# Designing a nanobody against a Brachybacterium histidine phosphatase family protein

The target was a histidine phosphatase family protein from Brachybacterium.

Target sequence: MATRVLLLQHGEKRRTAGDPVLTSRGRAQAEAAARLLTRLHPVALVSSPLARARETIAPLSDALGLDVDIDLRLRERMNLDAGESVEEFVRAWSRSSTERSWSPPRGRSSCSTARDMMRAVESHAVDGSVVVLATHGGATIDLLRSVLGDDELERRAPALIQQGVPGGAVTSLVPSDGSWAVHTIADDSHVPGGQNSGHAPA

Starting nanobody, numbered sequentially along the chain: QVQLVESGGGLVQPRGSLRLSCAASGFTNGILQISWYRQAPGKEREMVSTIFLIVDSTNYSDSVKGRFTISRDNAKNTVYLHMNSLKPEDTAVYYCNAILNRSSPWGQGTQVTVSS

Structure prediction before any mutation:
Amino acid sequence: MATRVLLLQHGEKRRTAGDPVLTSRGRAQAEAAARLLTRLHPVALVSSPLARARETIAPLSDALGLDVDIDLRLRERMNLDAGESVEEFVRAWSRSSTERSWSPPRGRSSCSTARDMMRAVESHAVDGSVVVLATHGGATIDLLRSVLGDDELERRAPALIQQGVPGGAVTSLVPSDGSWAVHTIADDSHVPGGQNSGHAPA
Amino acid sequence: QVQLVESGGGLVQPRGSLRLSCAASGFTNGILQISWYRQAPGKEREMVSTIFLIVDSTNYSDSVKGRFTISRDNAKNTVYLHMNSLKPEDTAVYYCNAILNRSSPWGQGTQVTVSS
């Protein structure tokens, strides 16, 4: 069995500040992901501490009888807390997406987020096995931008940086030449209404 | 990419009503907010109303509060600006704008003319 680390995008969340839970559609996306990923026999499950990520991996945890470890490095780049200005959040999110080394007042730069994500991948990988890490769209894209560069990412997954990662989508990383290569990107073909094919390397 | 197309502008009498539409197409997942702006001849473009998509919240400029309402229809990827109690001062080209992760596309604009 080949070594693989799978990044699981949280399902659709409620539109509230703080730590929103999944919508009904988000729970359906989580169930679809569990049906797919159970067949890959992952040996470890890890999640971002945020509710939306934990809820997304929970059906898989239940199906496999595996506990879910928490890793703070899998958090979203920025999170909108209760009482914060939505306008300032959107501005900072857009700036941190454009200027990758700029550190927003609350959260991490795109570059720091990518570094944390790669360290989580490295820490949780199990040789010869599959592991699943539940995480977020910004963090996944930040990682992909650092591994592939913007031009290659845009070539493989047009508009992904702009639009974000679809709920329940799976991105796969495999070992390559002492580091990690991106095999599939944001594949949501298992989700009802999914439109992405995983954007495998040519 | 995201494309925005405004419609619904026209000539209207004072105290009349119009509904503007901003239809979004392309890769519309990831839109963080949609705003209406307007620009009268010789004036700077100004914000009219914003609907946030990351939270259920809206914002209005003081000049339109109580008269204009912004809403959206997720099934059609469309944001509406319902304009009531129109005044000659509301005469402008109205633009919609979206903010995404790294881009902020604009529509082409739609003319609203309130006769005096």
């Amino acid at each position: 069995m080949a070594t693989r680390v799978l990044l699981l995008q949280h399902g659709e969340k409620r539109r509230t500040a703080g730590d929103p839970v999944l919508t009904s559609r988000g729970r359906a996306q989580a169930e679809a992901a569990a049906r797919l990923l159970t067949r890959l026999h992952p040996v470890a499950l890890v999640s971002s501490p945020l509710a939306r990520a934990r809820e997304t991996i929970a059906p898989l945890s239940d199906a496999l009888g595996l506990d879910v470890d928490i890793d703070l490095r899998l958090r979203e780049r920025m999170n909108l807390d209760a009482g914060e200005s939505v306008e300032e959040f959107v501005r900072a999110w857009s700036r941190s997406s454009t200027e990758r080394s700029w550190s927003p007042p609350r959260g991490r730069s795109s570059c720091s987020t990518a570094r944390d994500m790669m360290r989580a991948v490295e820490s949780h990988a199990v040789d010869g096995s599959v592991v699943v890490l539940a995480t977020h769209g910004g963090a996944t894209i930040d990682l992909l931008r650092s591994v592939l560069g913007d031009d290659e990412l845009e070539r493989r997954a047009p508009a992904l940086i702009q639009q974000g990662v679809p709920g329940g989508a799976v991105t796969s990383l495999v070992p390559s030449d002492g580091s990690w290569a991106v095999h599939t990107i944001a594949d949501d073909s298992h989700v009802p209404g999914g439109q992405n094919s995983g954007h495998a390397p040519a | 990419q995201v494309q925005l197309v405004e419609s619904g502008g026209g000539l209207v009498q004072p105290r009349g009503s119009l509904r503007l539409s901003c239809a979004a197409s392309g890769f519309t997942n990831g839109i963080l907010q949609i705003s209406w702006y307007r620009q009268a001849p010789g004036k700077e473009r100004e914000m009219v109303s914003t609907i946030f998509l990351i939270v259920d919240s809206t914002n209005y400029s003081d000049s339109v509060k109580g008269r204009f309402t912004i809403s959206r229809d997720n099934a059609k990827n469309t944001v509406y600006l319902h304009m009531n109690s129109l005044k000659p001062e509301d005469t402008a080209v109205y633009y919609c704008n979206a903010i995404l992760n790294r881009s902020s596309p604009w529509g082409q604009g739609t003319q609203v003319t309130v006769s005096s």

All structures and outcomes here were computed, and none was confirmed by experiment.

## CDR2 and the target's Arg15 and Val86

The first candidate made V55F in the binder's CDR2, where Val55 lay against the target's Thr16 and Val86. With this mutation, predicted engagement was severely impaired. No reliable binding pose emerged, which suggested that a phenyl ring was too large for the space valine had filled.

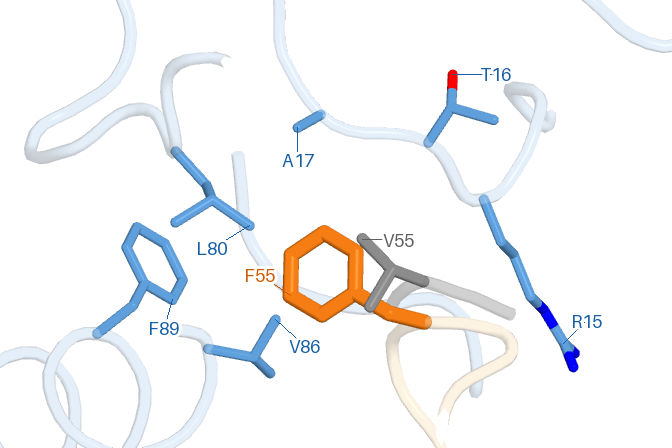
V55F, with the old side chain gray, the new one orange and target residues including Arg15, Thr16 and Val86 blue. Dashes in these pictures mark polar contacts in a single prediction; the text counts only contacts that most of the models share.

D56E lengthened the binder's Asp56, which formed a salt bridge with target Arg15. Following this change, the target was expected to be bound far worse than by the running best, still the starting design. The complex could not be modelled with confidence. Since glutamate kept the charge, side-chain length or the loop's shape probably mattered.

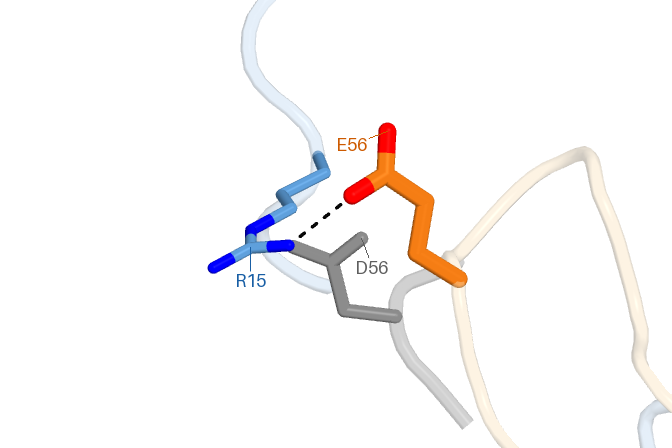
D56E beside target Arg15.

D56A instead removed the carboxylate that paired with target Arg15. It greatly impaired predicted binding and left the nanobody's placement uncertain. Taken with the glutamate result, this pointed to a need for aspartate's particular combination of charge and geometry.

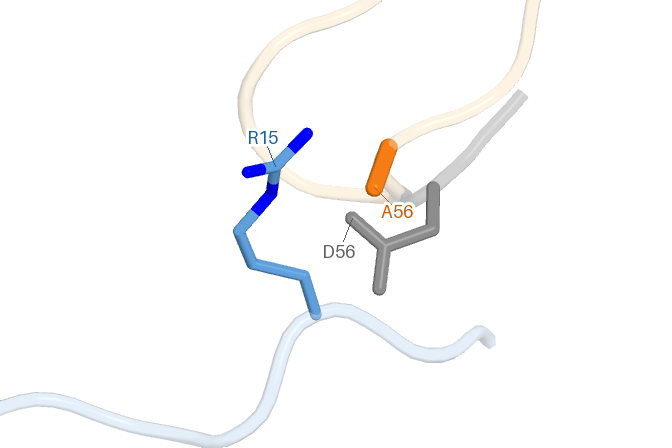
D56A near target Arg15, overlaid on the earlier design's pose.

I54T/D56T/I99L replaced the same aspartate along with binder Ile54, which touched target Val86 and Phe89, and binder Ile99, which touched target Val90. Modelled engagement fell sharply, with no dependable pose. Losing the aspartate might have been enough, so little could be concluded about the other two mutations.

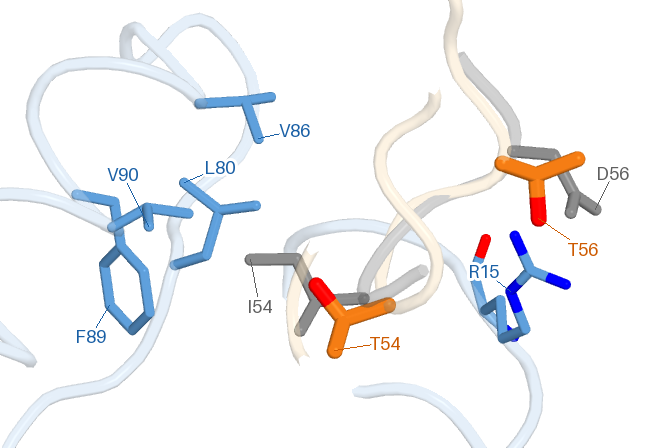
I54T and D56T near target Arg15, Val86 and Phe89, overlaid on the earlier design's pose.

## The loops around the target's Val90 helix

Q33S/L100S shortened two binder residues: Gln33 in CDR1, which rested on target Val90, and Leu100 in CDR3, which only grazed target Ser94 and Gln162. The target was predicted to be bound better, and this candidate became the running best.

Ser33 now hardly reached Val90, while Ser100 made a backbone hydrogen bond to Ser94. Binder Asn101 gained hydrogen bonds to target Ser97 and Gln162, and binder Phe27 also met Gln162. Smaller side chains may have let the loops settle against the helix, though neither mutation was tested alone.

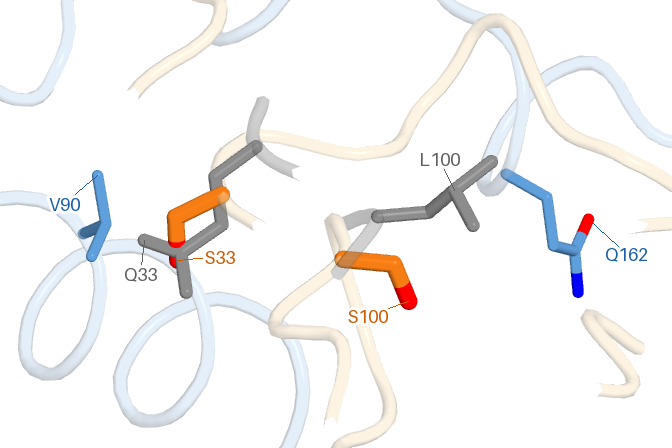
Q33S and L100S with target Val90 and Gln162.

N29D/S33Q/F52Y restored the binder's glutamine beside target Val90. It also changed Asn29, which touched target Gln163, and Phe52, which lay on target Val86 and Glu87. The combination badly impaired computed binding. No trustworthy pose remained to show why, although undoing the serine and adding a charge were both possible causes.

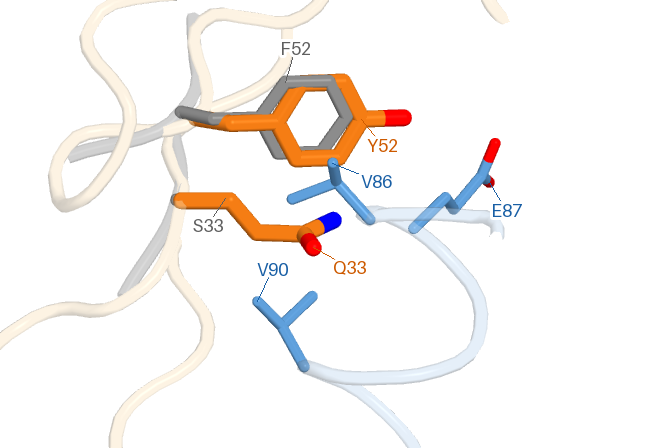
F52Y and S33Q near target Val86, Glu87 and Val90, overlaid on the earlier design's pose.

S33L changed only binder Ser33, at the edge of contact with target Val90. With leucine there, expected engagement was much weaker. Leu33 did pack against Val90, but binder Asn101 and Arg102 lost backbone hydrogen bonds to target Ser97 and Thr98, respectively. Filling this gap may have pushed CDR3 out of position.

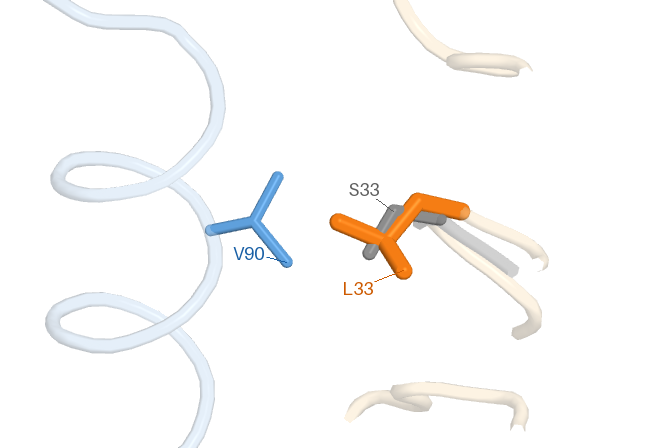
S33L beside target Val90.

F52W/L53M enlarged the binder's ring on target Val86 and Glu87 and replaced Leu53, which brushed target Arg15. Predicted binding was far worse than for the running best, and the docking became uncertain. Tryptophan may have crowded the helix, but its effect could not be separated from methionine's.

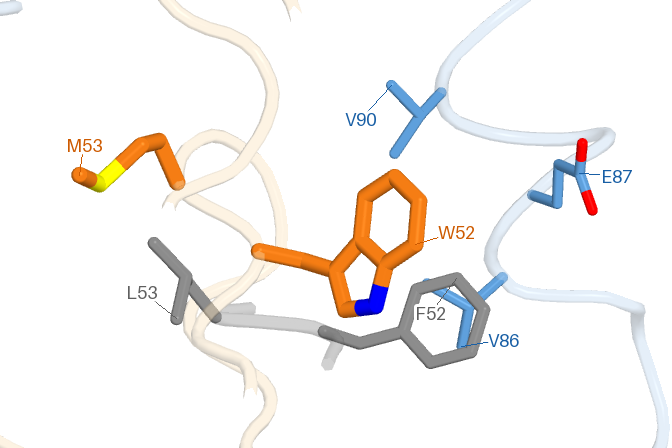
F52W and L53M with target Val86, Glu87 and Val90.

V55W returned to the binder valine between target Thr16 and Val86. It severely impaired modelled binding and gave no convincing complex. As with phenylalanine, the likely problem was too much bulk for the site.

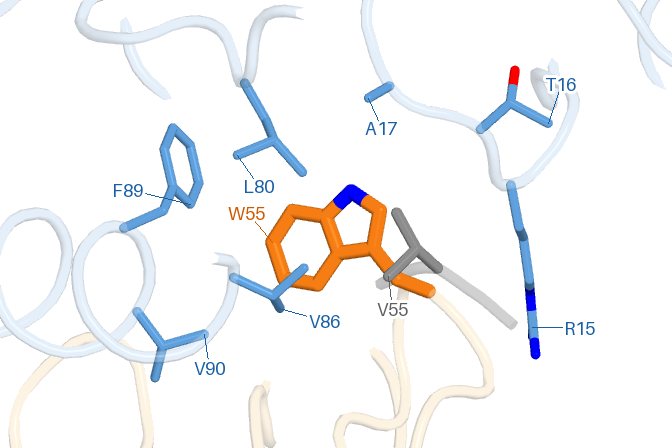
V55W among target residues including Arg15, Thr16, Leu80 and Val86.

L32F put an aromatic ring in place of binder Leu32, which sat against target Val90 and Trp93. Engagement was predicted to drop steeply. Phe32 touched the same residues, so the contacts did not explain the loss, though a rigid ring may have fitted poorly.

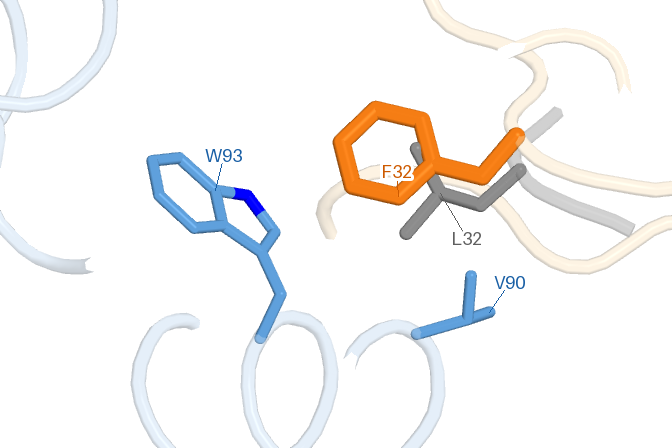
L32F with target Val90 and Trp93.

L32M swapped that same leucine on target Val90 and Trp93 for methionine. The target was expected to be bound better than by the running best, and the mutation was carried forward. Met32 kept both partners, with no new contact to account for the gain. Its flexible, unbranched chain perhaps followed the surface better than leucine or phenylalanine could.

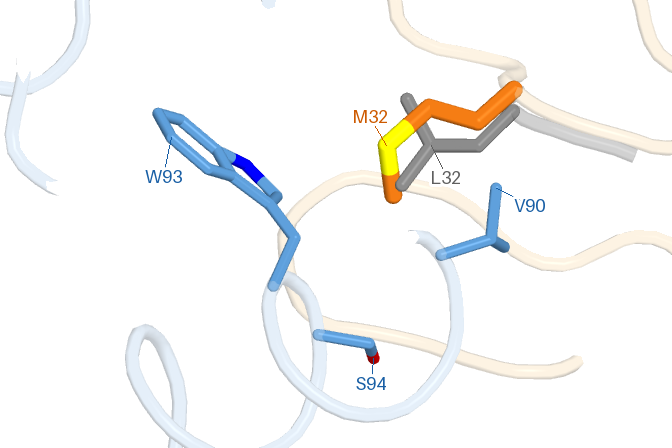
L32M with target Val90, Trp93 and Ser94.

## CDR3, its neighbouring loops and the target's Gln162

I54E/S100W/R102V altered CDR2 and CDR3 together. Binder Ile54 contacted target Val86, Phe89 and Val90, and Ser100 had its backbone bond to target Ser94. Binder Arg102 touched target Ile161 and paired with Asp150, close to the target's positively charged Arg145. The set impaired predicted binding and was dropped.

Glu54 formed a salt bridge with target Lys13, Trp100 kept the backbone bond, and both Trp100 and Val102 reached target Gln162. However, position 54 lost its hydrophobic packing and binder Asp56 lost its salt bridge. Those losses plausibly outweighed the new contacts.

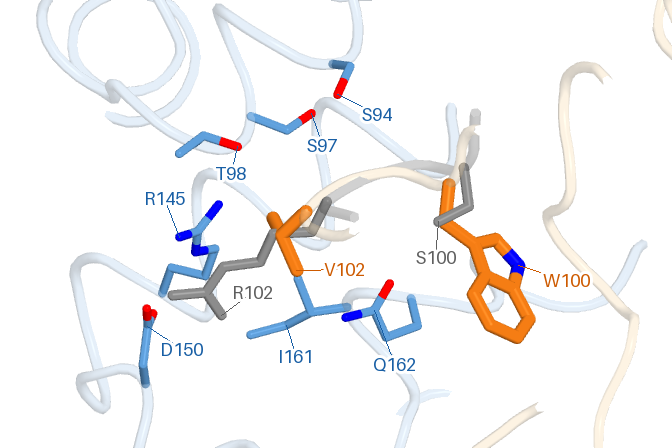
R102V and S100W with target residues including Ser94, Asp150, Ile161 and Gln162.

M32H/V55I changed the binder's methionine on target Val90 and Trp93 and its valine on target Thr16 and Val86. With both mutations, computed engagement was far poorer and no pose was credible. A polar ring on the hydrophobic patch, extra bulk at position 55, or both could have been responsible.

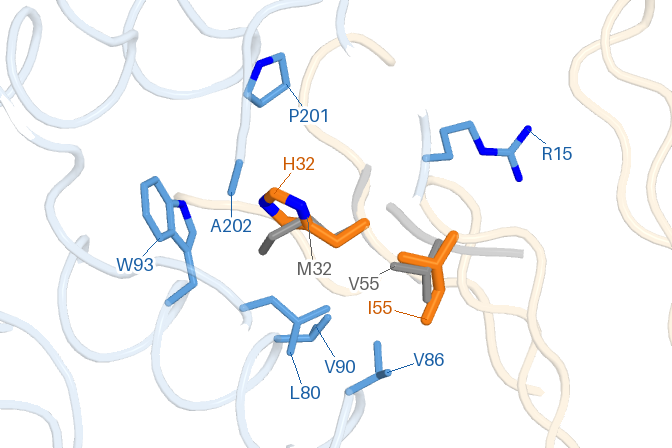
V55I and M32H near target Val86, Val90 and Trp93, overlaid on the earlier design's pose.

G30S/F52Y/S100T made small additions to the binder. Gly30 had skimmed target Gln162, Gln163 and Pro201, Phe52 had covered target Val86 and Glu87, and Ser100 had bonded to target Ser94. Predicted binding was better, making this the running best.

Ser30 packed against Gln162, Tyr52 kept the ring's contacts and added a hydrogen bond to Glu87, and Thr100 retained the backbone bond. Meanwhile, binder Arg102 lost its salt bridge to target Asp150, and Asn101 its bond to target Trp93. Tyrosine's hydroxyl was a plausible contributor, but F52Y was never isolated and had also appeared in an unfavorable combination.

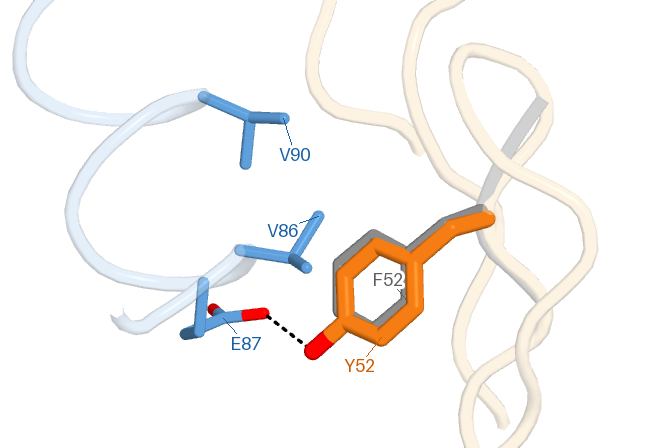
F52Y with target Val86, Glu87 and Val90.

R102T replaced the binder arginine, which now had a backbone hydrogen bond to target Thr98 and still lay against target Ile161 and near Arg145. It improved modelled binding and was kept. Thr102 made only glancing contacts, while binder Asn101 regained its bond to target Trp93 and lost one to Ile161. Relief of repulsion from Arg145 was a likely reason, especially with the compensating salt bridge already gone.

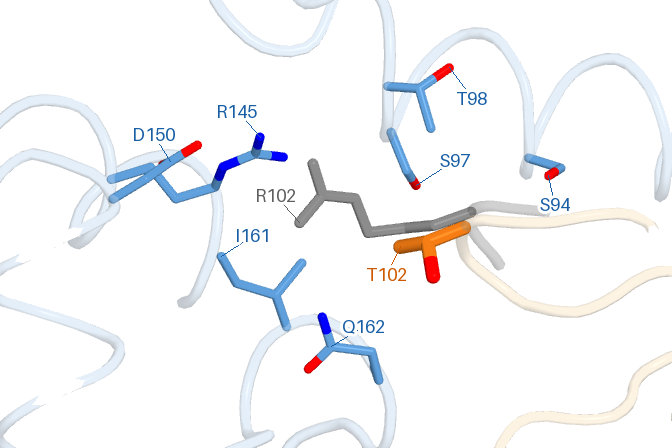
R102T with target residues including Thr98, Arg145, Asp150 and Ile161.

Y52D/T102S exchanged the binder's tyrosine on target Val86 and Glu87 for aspartate and trimmed the lightly engaged Thr102. Expected engagement was greatly reduced, and the pose became unreliable. Y52D seemed the likelier cause, since it removed the ring and would have put a negative charge near Glu87.

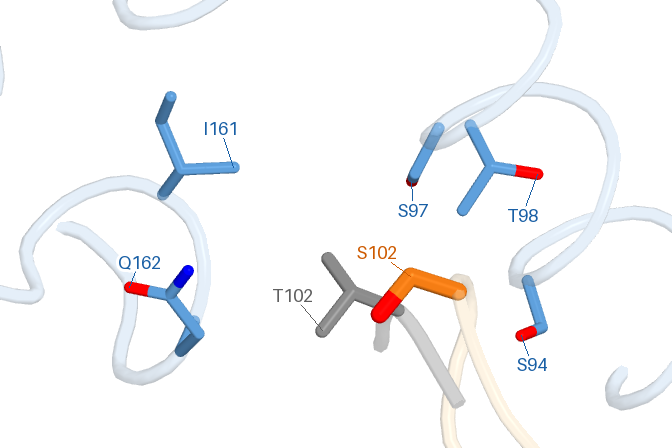
T102S near target Ser97, Thr98 and Ile161, overlaid on the earlier design's pose.

S103N changed binder Ser103, which made a backbone hydrogen bond to target Ser94. The target was predicted to be bound about as well as by the running best, which stayed unchanged. Asn103 kept the bond, consistent with an interaction that did not need serine's side chain.

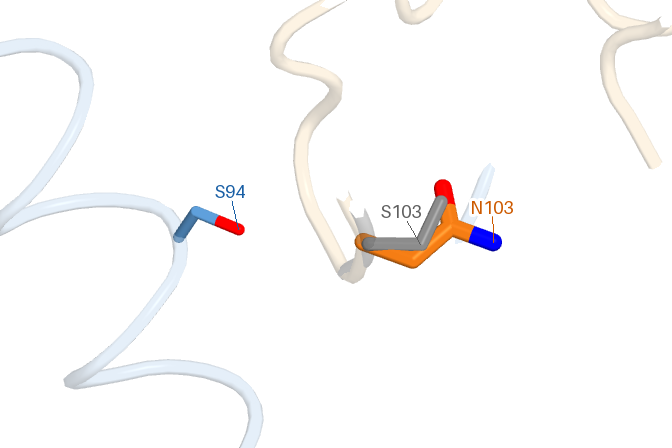
S103N beside target Ser94.

F27G/S33Q/S103Q removed the binder's Phe27 ring from target Ala159, Gln162 and Gln163, and enlarged the serines beside target Val90 and Ser94. These mutations strongly impaired computed binding and were discarded. Gly27 scarcely met Gln163, Gln33 leaned on Val90 again, and Gln103 lost the Ser94 bond. Binder Tyr52 also lost its bond to target Glu87. Missing aromatic packing and renewed bulk at position 33 may both have contributed.

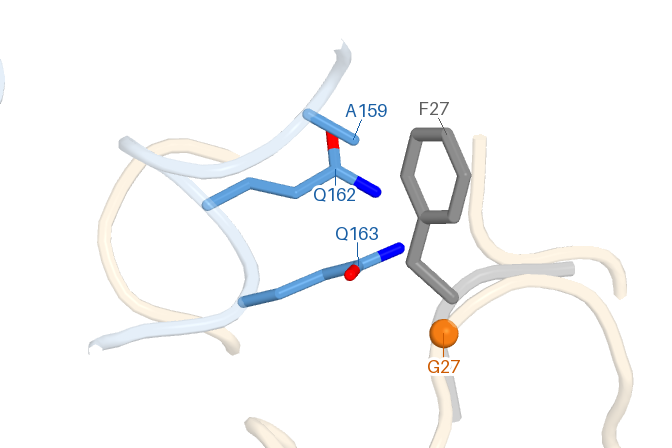
F27G with target Ala159, Gln162 and Gln163.

## The whole interface

The best design overall was the R102T candidate, carrying G30S/L32M/Q33S/F52Y/L100T/R102T relative to the start. It was predicted to bind far better than the starting nanobody, with a confidently modelled interface.

Final sequence: QVQLVESGGGLVQPRGSLRLSCAASGFTNSIMSISWYRQAPGKEREMVSTIYLIVDSTNYSDSVKGRFTISRDNAKNTVYLHMNSLKPEDTAVYYCNAITNTSSPWGQGTQVTVSS

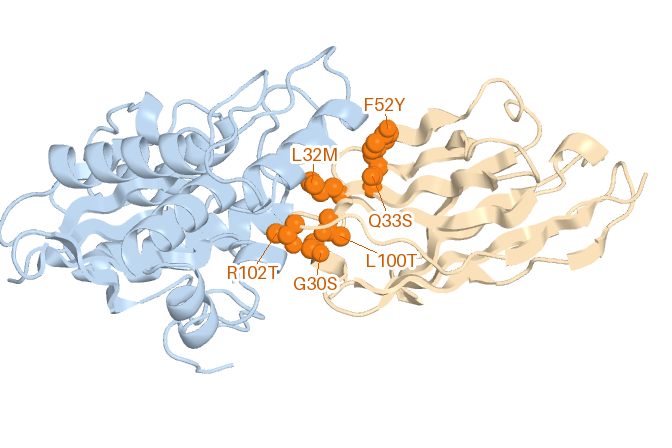
The final complex, with the target pale blue, the binder pale orange and side chains that differ from the start as orange spheres.

The predictions favored closely fitted hydrophobic side chains along the target helix bearing Val86, Phe89, Val90 and Trp93. On the binder, that meant flexible Met32, compact Val55, Ile54 and Ile99, plus a single aromatic ring at position 52, where tyrosine could also bond to target Glu87. Binder Phe27 covered the separate patch around target Gln162.

Around that core, the models preferred aspartate at binder position 56 beside target Arg15, although their final contact was between backbones. They also favored small polar residues at binder positions 33, 100 and 102. Hydrogen bonds from Thr100, Asn101 and Ser103 tied CDR3 to target Trp93, Ser94, Ser97 and Gln162.

The clearest things to avoid for predicted binding were aromatic rings at binder positions 32 and 55, leucine at 33, replacement of Asp56, and an uncompensated positive charge near target Arg145. Acidic residues at 52 or 54 and loss of Phe27 also looked unfavorable, though that evidence came only from combined mutations.